# Mutating a minibinder against an LprI domain

The starting design was a 70-residue minibinder that met its target through two helices and the loops following them. The target was the lysozyme inhibitor LprI N-terminal domain-containing protein of Pseudoroseomonas wenyumeiae, or possibly one domain of it. All structures and effects described here were computed, and none was measured.

Target sequence: MIALPVGFVALHALPVPAQAAPPAAETDAELLALCRRYMTAERRYTFLCDQEEIAQEAGQKEREARIGDLIRRAVEYQQDLLAQIVDTPARTVGGVRAKAKVCMSRVQTWATGSVMESDQPMWSLCRDLLGYDPGESAA

Starting binder sequence: MEEFIRSFLEEFKRAYRAGDVQSSSFKDDEELIRYLIKKLRRKIYLELFPDVSDEEEEIVREFYYRLRKE

Predicted starting complex, target first:
């Protein structure tokens, strides 16, 4: 990116340090906020599932049923957020990566860390967009 | 729904045969069955949005015990 060359310049194949980065947070602010809310809701969903399991193992049927209702509402909330995320285009690399994190949280793995076969295409794309193996850390 | 569950269980069978799910990682068969039911519930929530019924849990249980005995 050449903004203000002054005087002379051997402007040839030297790599510029970076493209002029858009202000990712401002450009994709709505999308990033939606993705943050989705990921917070995912942590609540996971917590509720853990608490449901504890209640189930303890034979606490009334508590288990109440937690089940909370899980259903949490899923409905996440689905609503997801619909808005889907309808909000990413305009920056940061926005694309935020969407990829949401998608990665929906990838399931087996106990060994292996990605479930049906989720492998989504996992493979999200892994490349995020530049790591997020299944090991995000699952 | 029956096709969805069958597809999930066939996927589990392949993972089990490949060593991606090992029975030795669980205290007993019931823990593994509960694990499978939780995986199915998550997959339903992600793809179909209904809960897993008691009848569907029994389908998973019957399939697993048949698989283990073969």

The binder's Phe12, Ala15, Asp20, Val21 and Tyr35 gathered around Trp110, in a target loop. On the binder's first helix, Glu11 hydrogen-bonded to the target's Glu117 and Ser118. Along the second, Arg34, Lys38, Arg41 and Arg42 formed salt bridges with target glutamates, while Tyr45 and Leu46 rested on the target's Val75 and Arg106, respectively. Both chains had a Tyr45.

Every mutation was made in the binder, starting from the best design so far, called the parent sequence.

## Design 1: Lys12, Lys14 and Trp35

With lysine in place of both Phe12 and Arg14, and tryptophan in place of Tyr35, the binder ended up with weaker predicted binding. No reliable pose emerged. In the parent, Phe12 and Tyr35 had flanked the target's Trp110, and Arg14 had paired with its Glu117. A charged lysine is a poor substitute for a packing ring, but the mutations could not be judged separately.

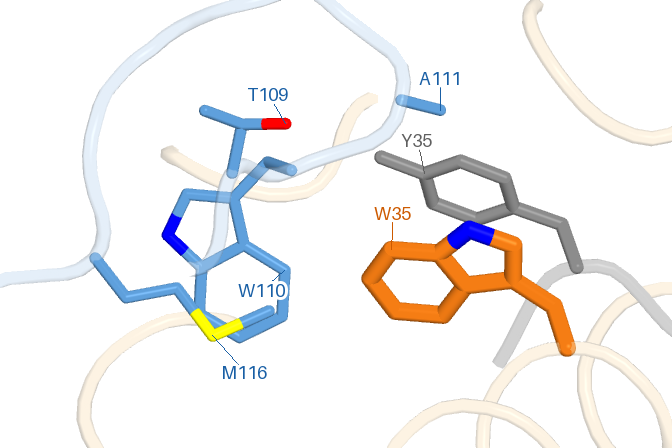
Tryptophan (orange) in place of Tyr35 (gray), with the target's Thr109, Trp110, Ala111 and Met116 in blue. Each close-up shows one of several predicted models, with close polar atoms joined by dashes; the discussion ignores those that don't recur across predictions.

## Design 2: Asn46

What happened to predicted binding with asparagine in place of Leu46 was that it went up. Leucine had packed against the target's Arg106 and hydrogen-bonded to it through the binder's backbone. Asparagine kept both interactions and added a hydrogen bond to the backbone of Arg106, suggesting that a compact amide suited this polar spot. This became the parent sequence.

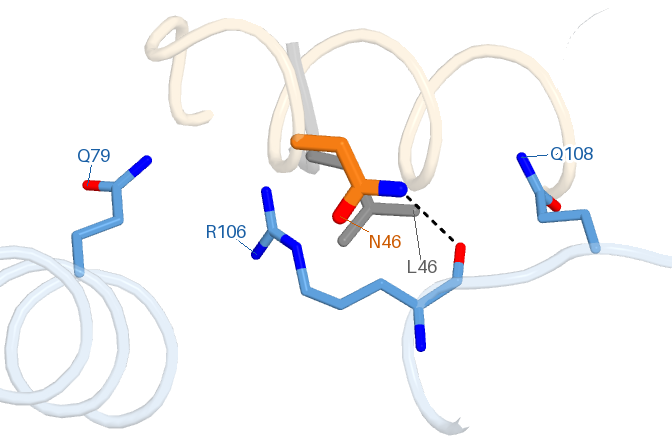
Asparagine in place of Leu46, near the target's Gln79, Arg106 and Gln108.

## Design 3: Ala45

Alanine in place of Tyr45 was predicted to be unfavorable, and the binder could not be placed with confidence. The tyrosine had lain against the target's Tyr45 and Val75, a surface that a methyl group probably could not cover.

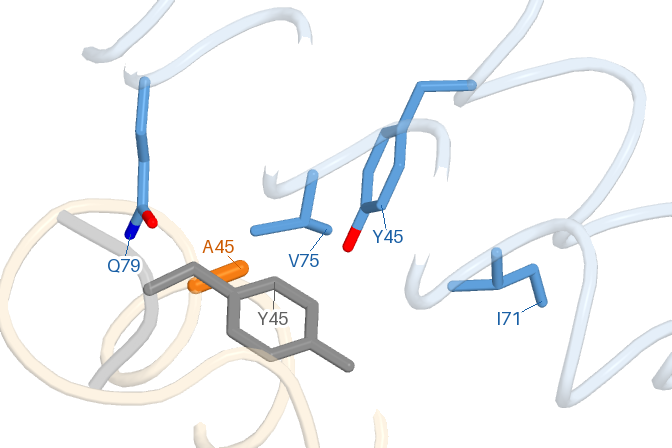
Alanine in place of the binder's Tyr45, near the target's Tyr45, Ile71, Val75 and Gln79.

## Design 4: Arg43 and Leu45

Introduced into the parent sequence, arginine in place of Lys43 and leucine in place of Tyr45 produced a loss in predicted binding. Arginine kept lysine's hydrogen bond to the target's Ser118 and added one to Gln108, while leucine touched the same residues as tyrosine. The contacts did not explain the loss.

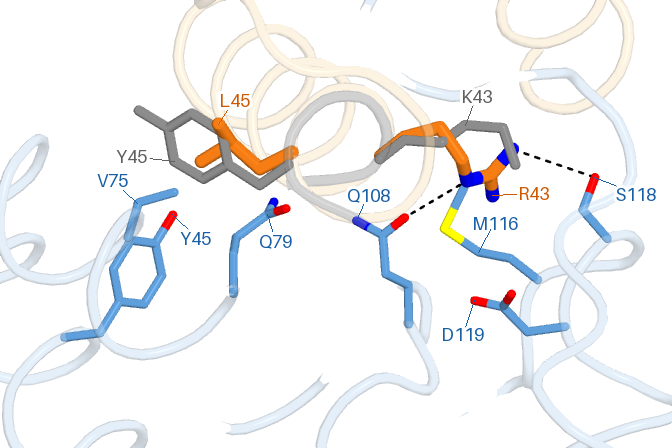
Arginine in place of Lys43 and leucine in place of Tyr45, near the target's Tyr45, Val75, Gln108 and Ser118.

## Design 5: Gln20

It seemed that glutamine in place of Asp20 left predicted affinity about where it was. This loop residue still packed on the target's Trp110 and Ser114 and kept its backbone hydrogen bond to Thr112. The hydrogen bond to Ser114 disappeared, apparently at little cost. The parent was retained.

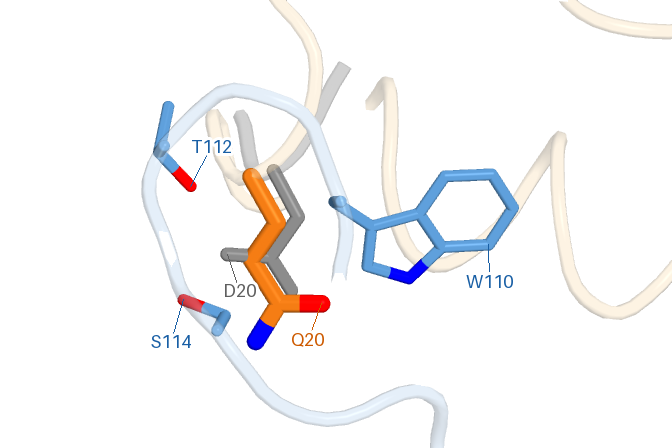
Glutamine in place of Asp20, near the target's Trp110, Thr112 and Ser114.

## Design 6: His46

As for histidine in place of Asn46, the binder ended up binding worse in the prediction. Histidine reproduced asparagine's contacts with the target's Arg106, and the binder's Lys43 gained a salt bridge to the target's Asp119. The bulkier ring may have fitted less well, though the contacts showed no cause.

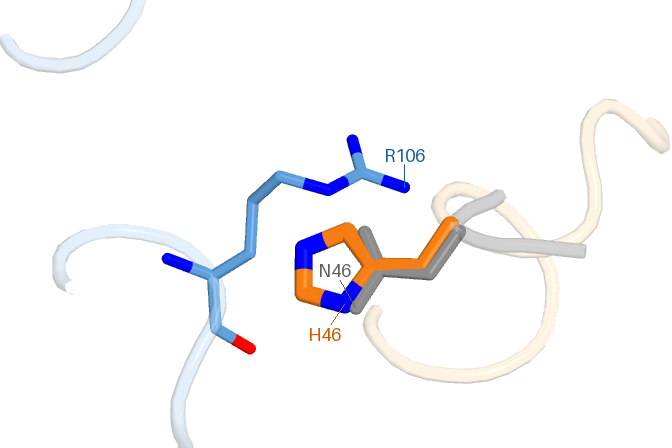
Histidine in place of Asn46, beside the target's Arg106.

## Design 7: Arg45

With arginine in place of Tyr45, predicted binding stayed roughly put. Arginine preserved the packing on the target's Tyr45 and Val75, and gained a salt bridge to Glu42 and a hydrogen bond to Gln78. It also lost the backbone hydrogen bond to Gln79 and brought positive charge near Arg106, so gains and costs may have cancelled. The parent kept its tyrosine.

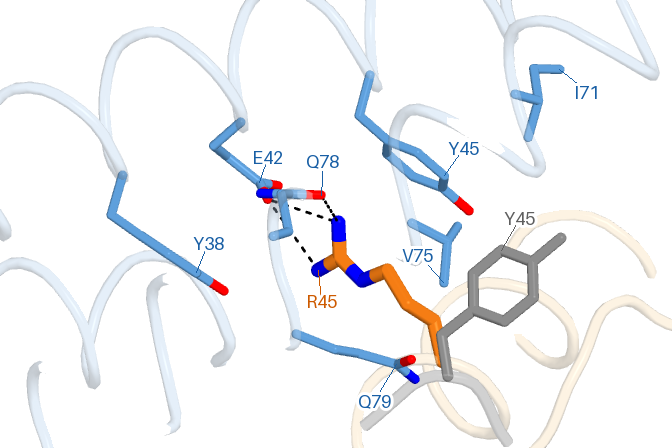
Arginine in place of the binder's Tyr45, near the target's Glu42, Tyr45, Val75 and Gln78.

## Design 8: Val11, Gln34 and Arg35

Valine in place of Glu11, glutamine in place of Arg34 and arginine in place of Tyr35 were together predicted to be strongly unfavorable. No dependable pose was found. Valine could not supply Glu11's side-chain hydrogen bonds to the target's Glu117 and Ser118, and arginine removed an aromatic partner of its Trp110. Either might have mattered more than losing Arg34, which had only grazed the target's Gln56.

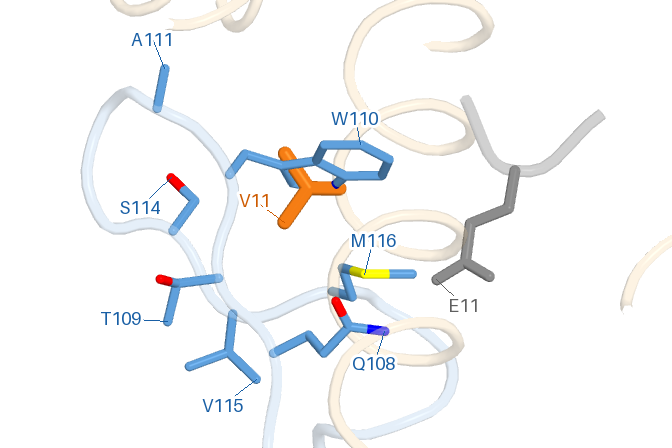
Valine in place of Glu11, with the variant laid onto the parent's pose, near the target's Trp110, Val115 and Met116.

## Design 9: Val5, Ala45 and Leu46

Introduced into the parent sequence, valine in place of Ile5, alanine in place of Tyr45 and leucine in place of Asn46 lowered predicted binding. The pose was again uncertain. Ile5 had made no lasting target contact, but the other mutations removed the ring lying on the target's Val75 and the amide beside its Arg106. Both substitutions had already compared poorly in single-mutation designs.

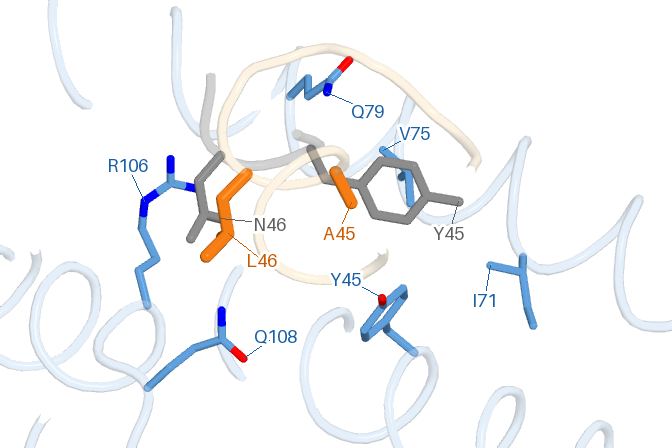
Alanine in place of Tyr45 and leucine in place of Asn46, near the target's Tyr45, Val75 and Arg106.

## Design 10: His25, Arg43 and Gly49

It appeared that histidine in place of Ser25, arginine in place of Lys43 and glycine in place of Phe49 left predicted affinity much higher. Histidine packed on the target's Ala111, where serine had made no steady contact. Arginine hydrogen-bonded to the target's Gln108 instead of Ser118, and glycine, like the phenylalanine before it, only brushed the target.

Elsewhere, Asp20 gained a backbone-to-backbone hydrogen bond with the target's Thr112, and the binder's Tyr45 reached the target's Ile71, although Arg41 lost its salt bridge. The binder may have settled into a closer fit, but no single mutation could be credited. All three passed into the new parent sequence.

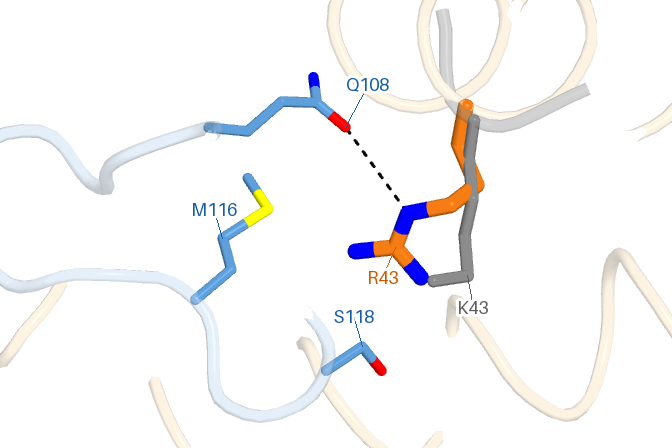
Arginine in place of Lys43, near the target's Gln108, Met116 and Ser118.

## Design 11: Glu20 and Phe35

With glutamate in place of Asp20 and phenylalanine in place of Tyr35, the binder was predicted to bind about as well as before. Both residues stayed against the target's Trp110. Position 20 lost its hydrogen bond to the target's Ser114 and its backbone pairing with Thr112, while position 35 lost its hydrogen bond to Ala111. New packing of the binder's Phe26 on Ala111 may have compensated. The parent was unchanged.

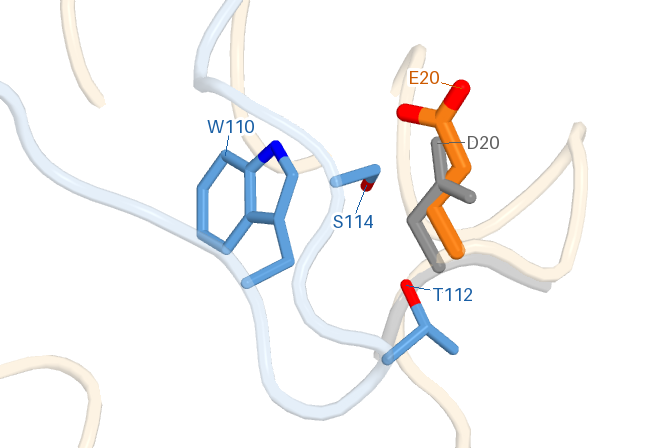
Glutamate in place of Asp20, near the target's Trp110, Thr112 and Ser114.

## Design 12: Pro23 and Phe35

With proline in place of Ser23 and phenylalanine in place of Tyr35, predicted binding went up. Neither residue at position 23 held a target contact, and phenylalanine kept the packing on the target's Trp110 without tyrosine's hydrogen bond. The binder's Asp20 and Phe26 gained contacts with the target's Ala111, and Arg34 paired with its Glu53.

Proline may have stiffened the loop helpfully, but it was not tested alone. Asn46 lost its hydrogen bond to the backbone of the target's Arg106, so that bond was apparently dispensable here. This became the parent sequence.

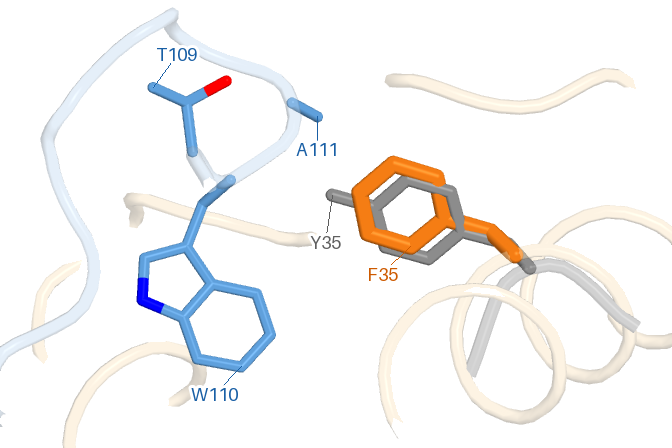
Phenylalanine in place of Tyr35, near the target's Thr109, Trp110 and Ala111.

## Design 13: His39, Arg45 and Ala49

Histidine in place of Lys39, arginine in place of Tyr45 and alanine in place of Gly49 were computed to be strongly unfavorable. Histidine lacked lysine's hydrogen bond to the backbone of the target's Thr109. Arginine again paired with the target's Glu42 but missed Ile71. Next to Ala49, which made no steady contact, the binder's Pro50 left the target's Arg72 and Glu76. Since arginine alone had been neutral in an earlier parent, the other mutations or the new context probably contributed.

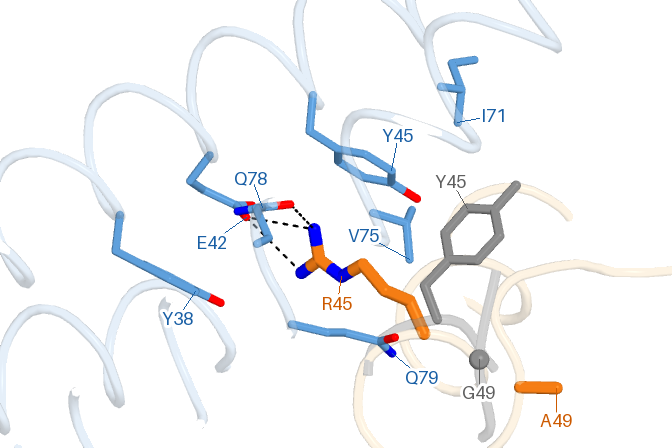
Arginine in place of Tyr45 and alanine in place of Gly49, near the target's Glu42, Tyr45, Ile71 and Val75.

## Design 14: Ile12, Tyr26 and Phe45

Introduced into the parent sequence, isoleucine in place of Phe12, tyrosine in place of Phe26 and phenylalanine in place of Tyr45 produced a large loss in predicted binding. Packing by positions 12 and 26 on the target's Trp110 and Ala111 dwindled to glancing contact, and Asp20 lost its backbone pairing with that loop. Phe45 traded the target's Ile71 for Gln78 and Gln79. A looser hold on the loop was a plausible cause, though not an isolated one.

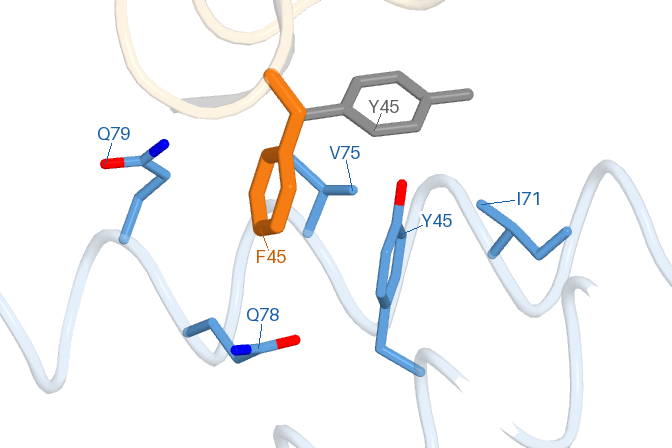
Phenylalanine in place of the binder's Tyr45, near the target's Tyr45, Ile71, Val75, Gln78 and Gln79.

## Design 15: Tyr35, Leu46 and Glu50

It seemed that tyrosine in place of Phe35, leucine in place of Asn46 and glutamate in place of Pro50 left predicted affinity lower. Tyrosine added hydrogen bonds to the backbone of the target's Thr109 and Ala111. However, position 46 lost its backbone hydrogen bond to the target's Arg106, and glutamate gave up proline's packing on Arg72, Val75 and Glu76. These losses may have outweighed the gain.

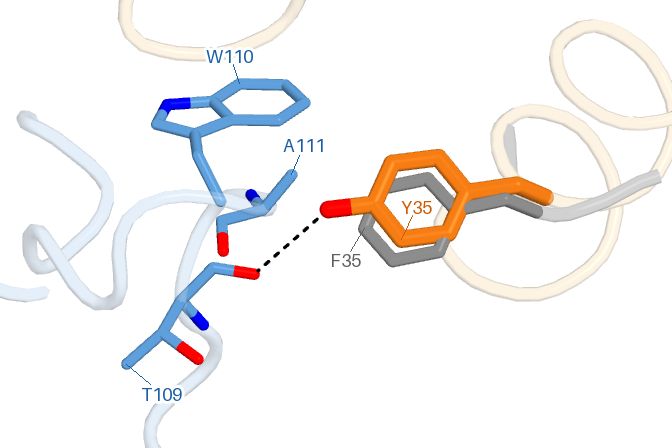
Tyrosine in place of Phe35, near the target's Thr109, Trp110 and Ala111.

## Design 16: Arg36 and Ile46

As for arginine in place of Leu36 and isoleucine in place of Asn46, the binder ended up with far weaker predicted binding. Leu36 had only skimmed the target's Trp110, and arginine made no steady contact. Isoleucine packed on the target's Arg106 and Gln108 but lost the backbone hydrogen bond. A branched nonpolar residue may have suited that spot poorly, or Arg36 may have disturbed the binder's own packing.

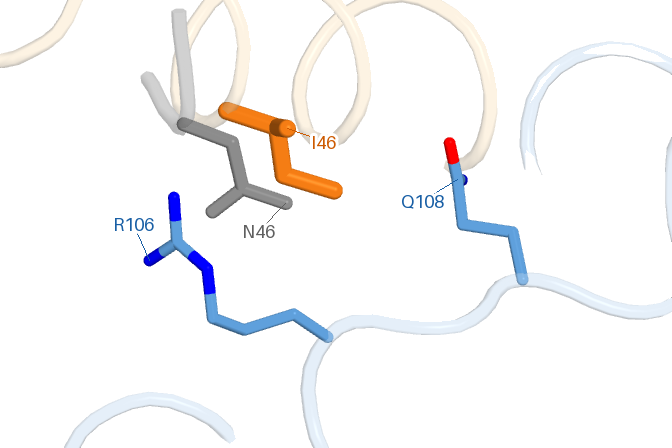
Isoleucine in place of Asn46, near the target's Arg106 and Gln108.

## Design 17: Ile45

With isoleucine in place of Tyr45, predicted binding fell sharply. Isoleucine kept contact with the target's Val75 and Gln79 but lost its Tyr45 and Ile71, and the binder's Pro50 also came away from the target. Nonpolar character evidently needed to come with enough reach.

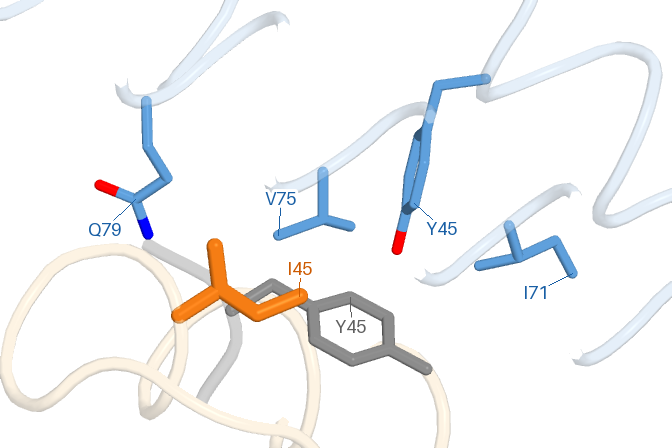
Isoleucine in place of the binder's Tyr45, near the target's Tyr45, Ile71, Val75 and Gln79.

## Design 18: Tyr35 and Phe48

Tyrosine in place of Phe35 and phenylalanine in place of Leu48 had essentially no predicted effect. Tyrosine again added hydrogen bonds to the backbone of the target's Thr109 and Ala111, while position 48 lost only a marginal contact with Gln79. The shared packing on the target's Trp110 seemed to count for more than the hydroxyl. The parent was retained.

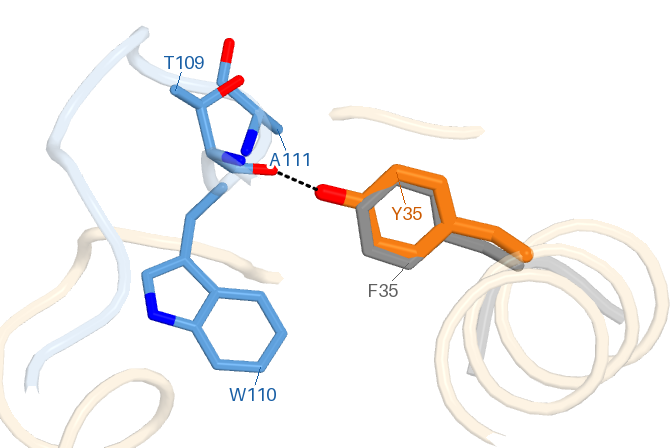
Tyrosine in place of Phe35, beside the target's Thr109, Trp110 and Ala111.

## Design 19: Ala45

Introduced into this later parent sequence, alanine in place of Tyr45 produced a large loss in predicted binding. Like isoleucine, it held on to the target's Val75 and Gln79 but lost Tyr45 and Ile71, again pointing to a need for reach. A regained salt bridge from the binder's Arg41 to the target's Glu52 did not make up the difference.

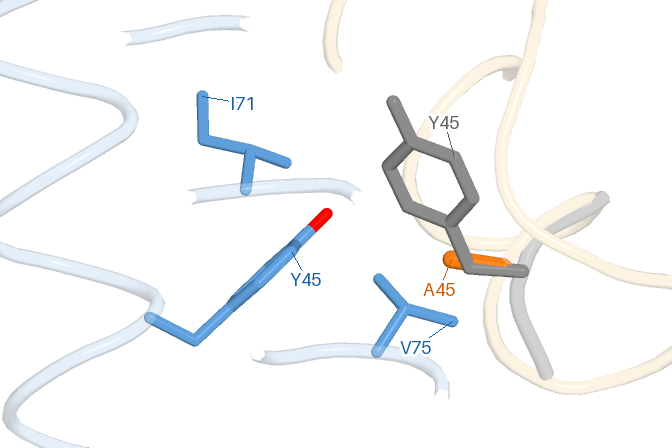
Alanine in place of the binder's Tyr45, near the target's Tyr45, Ile71 and Val75.

## The overall best design

Design 12 was the best, with a confidently modelled interface and much stronger predicted binding than the start. It carried Pro23, His25, Phe35, Arg43, Asn46 and Gly49.

Final binder sequence: MEEFIRSFLEEFKRAYRAGDVQPSHFKDDEELIRFLIKKLRRRIYNELGPDVSDEEEEIVREFYYRLRKE

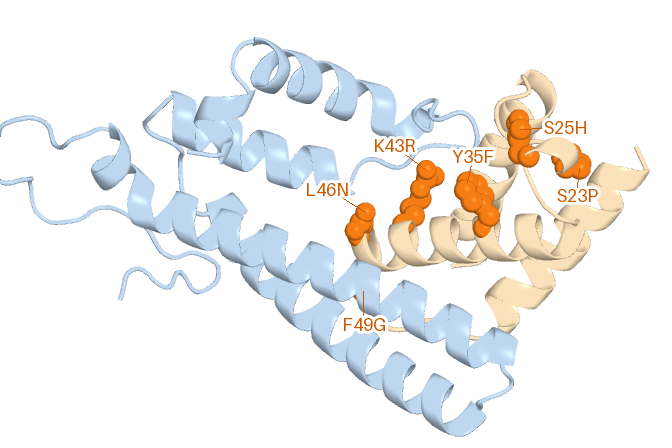
The final complex, with the target pale blue, the binder pale orange and side chains differing from the start as orange spheres.

## What the predictions favored against this target

Around the target's Trp110 and Ala111, the predictions favored aromatic rings at binder positions 12, 26 and 35, with either phenylalanine or tyrosine serving at 35. Designs placing a positive charge at 12 or 35 fared poorly, though always alongside other mutations. Position 20 gripped this loop partly through its backbone and tolerated glutamine or glutamate.

The target's Tyr45, Ile71 and Val75 called for a long side chain at binder position 45. Tyrosine was never bettered, arginine matched it in one parent, and alanine and isoleucine were the clearest choices to avoid. Beside the target's Arg106, asparagine at binder position 46 was preferred to leucine or histidine.

The best design also kept Glu11 against the target's Ser118, Lys39 along its loop, Gly49 followed by Pro50 on its helix, and basic residues at 14, 34, 38 and 42 facing its glutamates, although none of these was tested alone. Extra hydrogen bonds and salt bridges were no guarantee of improvement, and the predictions favored preserving the packing at both ends of the site.